User: How does a binder grip a site that mixes exposed greasy side chains with polar and charged ones? The target is a proteinase inhibitor I42 chagasin domain-containing protein, and the binder is an 83-residue minibinder.

Target sequence: MTSPRLLVPLSFALLSACAQQSSQPVDLDAESECPKRLQVGQILTLTLPSNPTTGYRWLVQNPAPNVLQSLGPEVYSAPEDTGIVGSSGLSTWRFQARATGEGNLVLVYQQPWAPEVRPVQTFDCAIRVN

Starting binder: SEENMTPEERALHQEITRIMKSFFRRKDEMSPEEIQAVLDELKRKKEEAEKMGGAEVIDFVEWGLIFVGAVLAARKLEVALNQ

Folding the sequences together gives this model.
Amino acid sequence: MTSPRLLVPLSFALLSACAQQSSQPVDLDAESECPKRLQVGQILTLTLPSNPTTGYRWLVQNPAPNVLQSLGPEVYSAPEDTGIVGSSGLSTWRFQARATGEGNLVLVYQQPWAPEVRPVQTFDCAIRVN
Amino acid sequence: SEENMTPEERALHQEITRIMKSFFRRKDEMSPEEIQAVLDELKRKKEEAEKMGGAEVIDFVEWGLIFVGAVLAARKLEVALNQ
């Protein structure tokens, strides 16, 4: 009369609860915050003052590729509510920690068409991913 | 980087580089009309980059357009204030 069904079902339901641990995003806007420690999967958001109207741009010299993956291109946000040409805005980069290890995230502030000229600023941040 | 580009993209990148270096040397002595001509040339280079799908070259020329555009706006203001 009865179909024997192998019902060994309920033990697996408990495993889902452990996946809820959040990897909080990490913000970065100064070298004084470095070294930065991340967990695999965490998103790092770098924000730096930037003024493309001067011809200078933050160029990623070393994206720390052994530990980070870029999540897209630089996003520039112009300053609001100014009639003055030449005001600074903010540049933002997003990365994801993809592998354990250590690396340096290095950007240089220079004119992109004049790579032979020494950069006027450098940003260098040690990244440690666990 | 030049290593991520096709030979065609690299040639366009080099051409944009020459335009921008020349502009940077001359900009303080250029009229608004001369600066506009550089802006128009860069817009044509952006169209060329878009046809080849060269994302790196497109990004490169877009930042050049921002700079040249800003110099043009400042020069127009200077001319207006000195008239």

Model: It has to cover the nonpolar surfaces without burying polar groups unpartnered. Here the binder's first and third helices face a target loop bearing Gln111, Pro112, Trp113 and Glu116, a short helical stretch from Pro52 to Thr54, and a strand carrying Arg57. Every structure and outcome that follows is computed, not measured, however believable it looks.

User: The binder's Lys21, in helix 1, lies against the target's Trp113 and forms a salt bridge with Glu116. What does K21R do?

Model: It ranks about level with the starting design, which remains the template, meaning the best design so far. Arginine keeps both contacts and adds a hydrogen bond to the Trp113 backbone. Either long, positive side chain seems to serve.

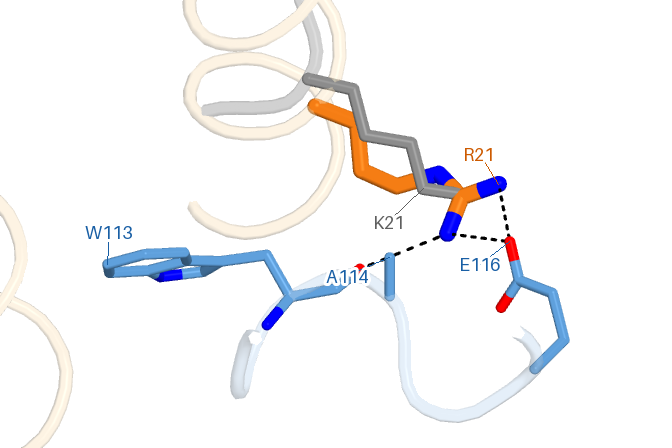
K21R beside the target's Trp113, Ala114 and Glu116, with the old side chain gray, the new one orange and target residues blue. Only one of the repeated predictions is pictured each time, with dashes for its possible hydrogen bonds; the text goes by what most predictions agree on, which may be fewer bonds.

User: In binder helix 3, Trp63 rests on the target's Pro52, Arg57 and Glu74. How does W63Q fare?

Model: The predicted effect is neutral, so the template stands. Glutamine retains only the Arg57 contact, which suggests that the big ring is dispensable here.

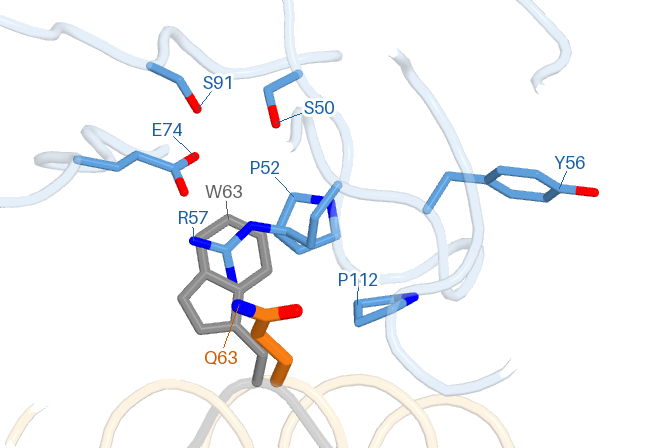
W63Q with target residues including Pro52, Arg57 and Glu74.

User: What about M20W? The binder's Met20, in helix 1, leans on the target's Trp113.

Model: That swap scores below the template and is dropped. No reliable placement emerges for the new residue, so contacts cannot explain the result. Possibly a rigid double ring will not fit where flexible methionine does.

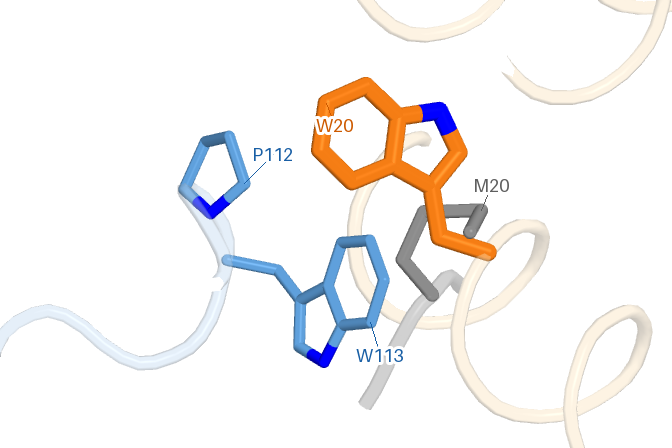
M20W near the target's Pro112 and Trp113.

User: The binder's Ile66, in helix 3, touches the target's Pro52. What happens with I66V?

Model: The ranking hardly moves, and isoleucine stays. Valine is one carbon smaller but still reaches Pro52, apparently covering enough of its ring.

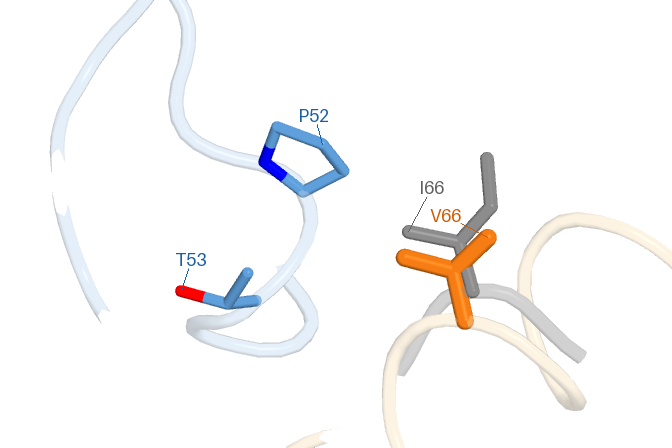
I66V beside the target's Pro52 and Thr53.

User: Further along that helix, the binder's Ala74 only grazes the target's Val85. And A74V?

Model: It scores alongside the template and is not kept. Valine finds no lasting target contact, so this position probably lies beyond the useful interface.

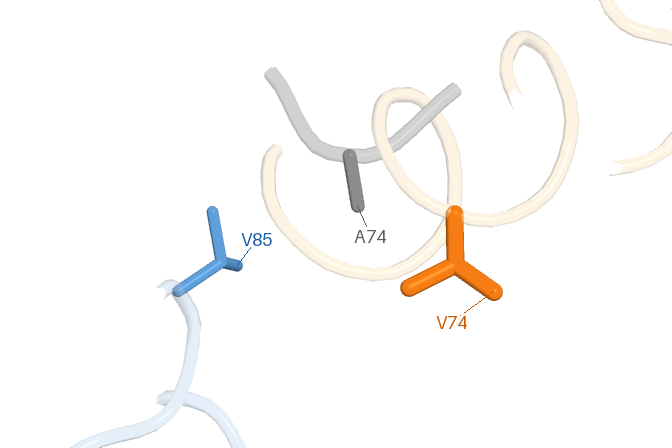
A74V and the target's Val85.

User: Back at the binder's Ile66, against the target's Pro52, how does I66L compare?

Model: There is no appreciable change in rank, and the template is unaltered. Leucine also sits on Pro52, while the binder's Trp63 picks up the target's Tyr76. With isoleucine, valine and leucine all comparable, the exact aliphatic shape seems unimportant.

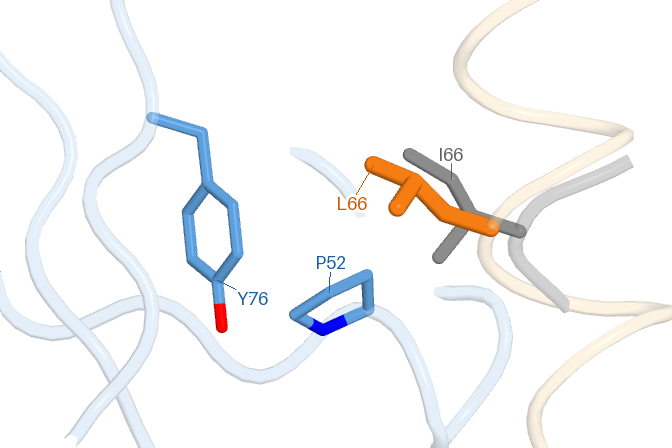
I66L with the target's Pro52 and Tyr76.

User: The binder's Phe67, in helix 3, spans the target's Thr53, Thr54, Gly55 and Trp113. What does F67I bring?

Model: It is predicted to destabilize the complex, so phenylalanine stays. Isoleucine holds Gly55 and Trp113 but trades the threonines for Pro52. Elsewhere, the binder's Phe24 shifts from Gln111 to Thr54, and its Trp63 loses Pro52. A flat ring likely fits over the glycine and beside the tryptophan better than a branched chain does.

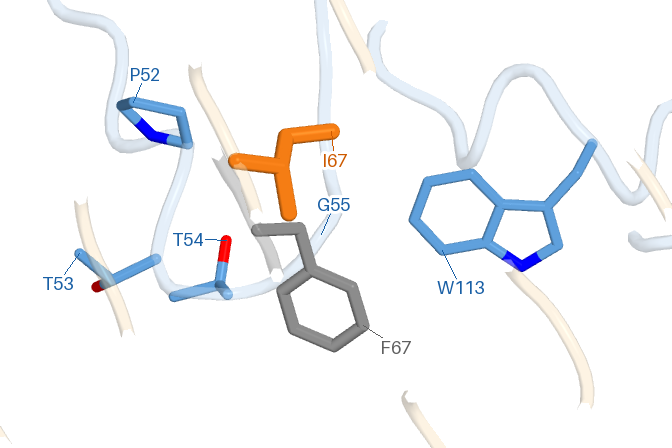
F67I among the target's Pro52, Thr53, Thr54, Gly55 and Trp113.

User: In binder helix 1, Thr17 presses against the target's Trp113. How does T17S turn out?

Model: It ranks better and becomes the template. Serine only brushes Trp113, while the binder's Lys21 gains the target's Ala114 and its Ile66 gains Thr53. Removing a methyl group may let the helices settle more comfortably, though the contacts do not establish that.

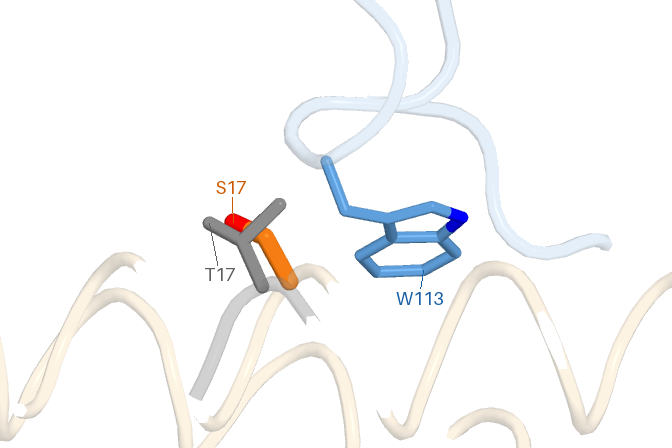
T17S next to the target's Trp113.

User: The binder's Asp59, in helix 3, makes a salt bridge with the target's Arg57. What follows from D59P?

Model: The predicted effect is strongly negative, and the swap is discarded. Proline scarcely meets Arg57. The binder's Lys21 loses Ala114 and its salt bridge with Glu116, and Phe67 loses Trp113, which the binder's Phe24 and Trp63 now touch. Proline has neither a charge nor a backbone NH, so it probably both removes an anchor and distorts the helix.

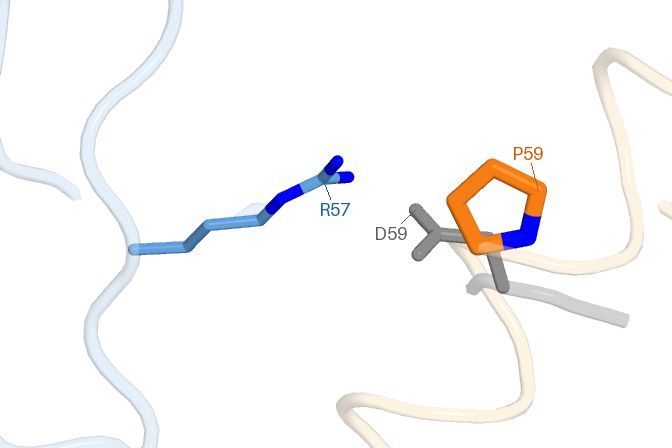
D59P opposite the target's Arg57.

User: The binder's Phe24, in helix 1, lies against the target's Gln111. What does the step F24Q give?

Model: This design scores above the template and replaces it, carrying Ser17 along. Gln24 hydrogen-bonds to Gln111, although the binder's Lys21 lets go of Ala114. The target's amide plausibly prefers a polar partner to a hydrophobic ring.

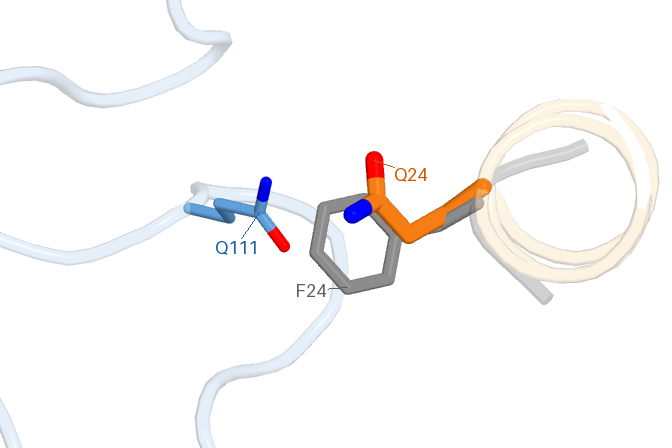
F24Q beside the target's Gln111.

User: In binder helix 3, Phe60 covers the target's Pro112 and Trp113. How about F60I?

Model: It ranks worse, and Phe60 is retained. Isoleucine touches the same residues, while the binder's Ser17 gains Trp113 and its Trp63 loses the target's Glu74. Those changes do not clearly explain the drop, but an aromatic face may match the proline and tryptophan rings more closely.

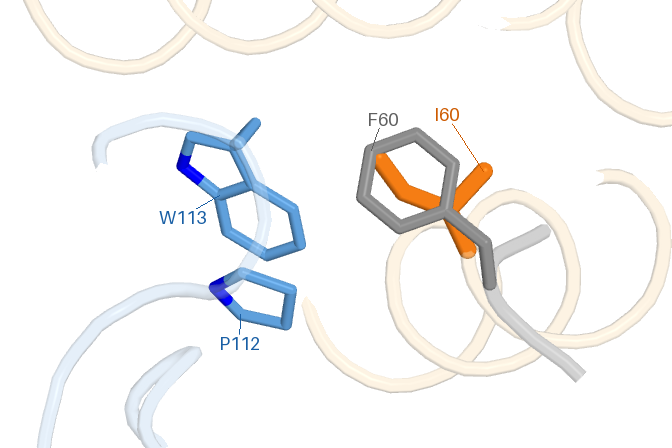
F60I against the target's Pro112 and Trp113.

User: What does F67Y do to the binder's Phe67, the ring lying across the target's Thr53 to Gly55 and Trp113?

Model: The score is essentially unchanged, so the template holds. Tyrosine keeps Thr54, Gly55 and Trp113, though not Thr53. Set beside the isoleucine result, this suggests that the ring matters and an added hydroxyl is tolerated.

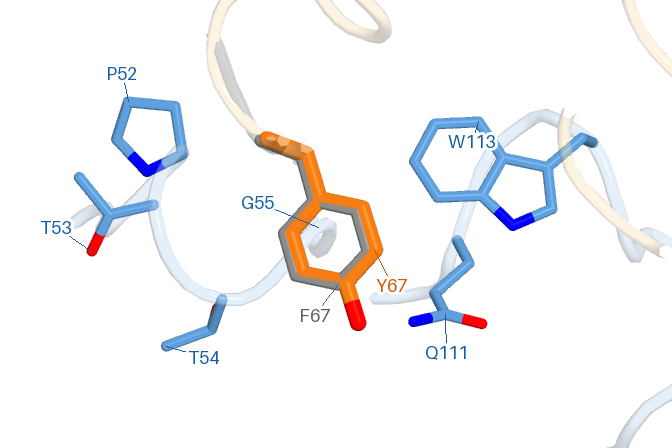
F67Y with target residues including Thr54, Gly55 and Trp113.

User: And D59L, at the binder aspartate that pairs with the target's Arg57?

Model: The model predicts that it destabilizes the complex, so aspartate stays. Leucine makes only glancing contact with the target's Arg57 and Glu74. Since leucine suits helices, the lost salt bridge is the likely cost, and proline's steeper fall may reflect added backbone strain.

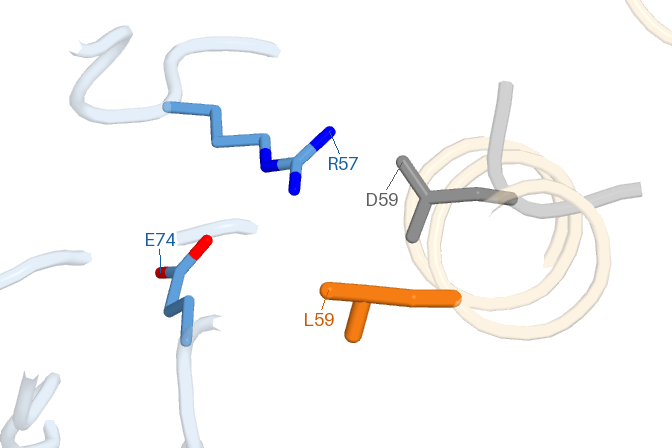
D59L near the target's Arg57 and Glu74.

User: The binder's Trp63 still sits on the target's Pro52, Arg57 and Glu74. What is the effect of W63Y?

Model: It ranks neither better nor worse, and tryptophan remains. Tyrosine lies against Pro52 and Arg57 and hydrogen-bonds to Glu74. Given that glutamine also ties, this position looks permissive.

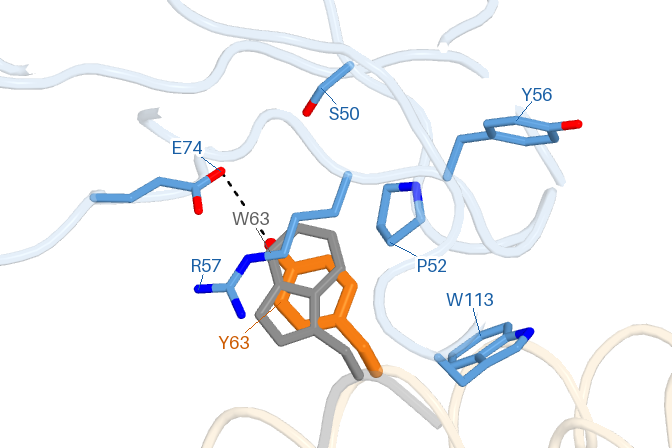
W63Y with target residues including Pro52, Arg57 and Glu74.

User: The template's Gln24 hydrogen-bonds to the target's Gln111. How does Q24D score?

Model: About the same as the template, which keeps glutamine. Aspartate also hydrogen-bonds to Gln111, consistent with polarity mattering more here than length or charge.

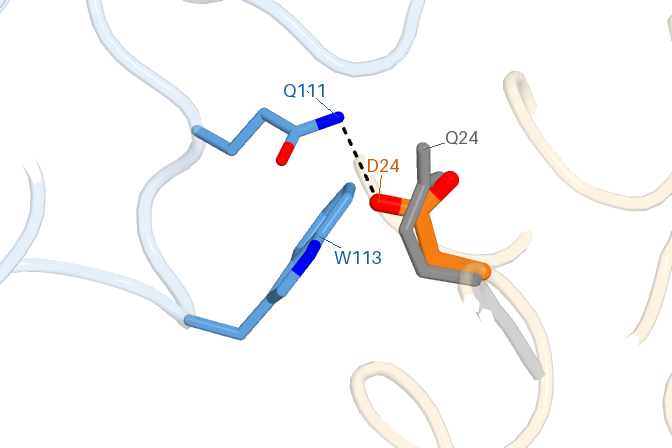
Q24D with the target's Gln111 and Trp113.

User: The binder's Gly64, in helix 3, is just within reach of the target's Trp113. What comes of G64M?

Model: It is predicted to stabilize the complex and becomes the template. Methionine nestles against Pro112 and Trp113. The binder's Ser17 and Gln24 now rest on Trp113 too, and its Trp63 reaches Tyr76, while Gln24 gives up its hydrogen bond to Gln111. Methionine probably fills space that glycine leaves empty, and it also favors a helix more than glycine does.

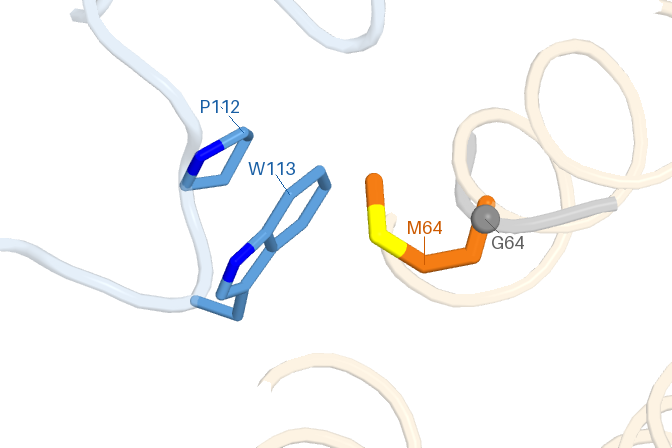
G64M against the target's Pro112 and Trp113.

User: Which design comes out best overall?

Model: The one combining T17S, F24Q and G64M. It ranks far better than the start, and its interface is predicted with confidence, though whether it really binds is unknown.

Final binder: SEENMTPEERALHQEISRIMKSFQRRKDEMSPEEIQAVLDELKRKKEEAEKMGGAEVIDFVEWMLIFVGAVLAARKLEVALNQ

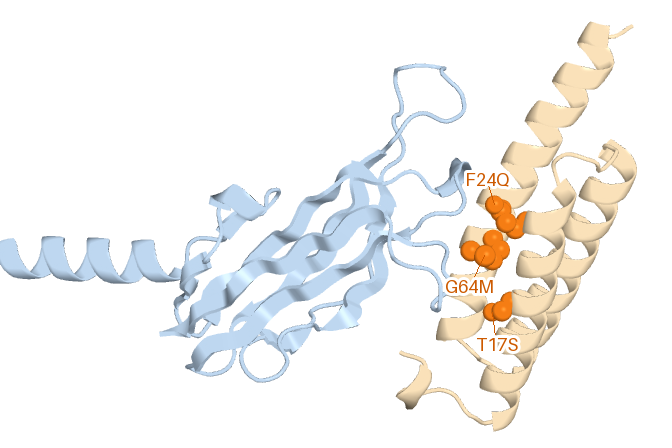
The whole final complex, with the target pale blue, the binder pale orange and side chains that differ from the start as orange spheres.

User: So what does this target want from a binder?

Model: The predictions favor enclosing the target's Trp113, using binder positions 17, 20, 21, 24, 60, 64 and 67. They favor aromatic rings at 60 and 67, methionine at 20 and 64, and a small serine at 17. At 24 a polar residue is preferred to phenylalanine, although its hydrogen bond to Gln111 is absent from the best design.

Charge pairs flank that core in the models: binder Asp59 with the target's Arg57, and lysine or arginine at binder position 21 with Glu116. Near the target's Pro52 there is more freedom, with tryptophan, tyrosine or glutamine comparable at binder position 63, and isoleucine, valine or leucine at 66.

The predictions argue against tryptophan at 20, isoleucine in place of the ring at 60 or 67, and trading the acid at 59 for leucine or, above all, proline.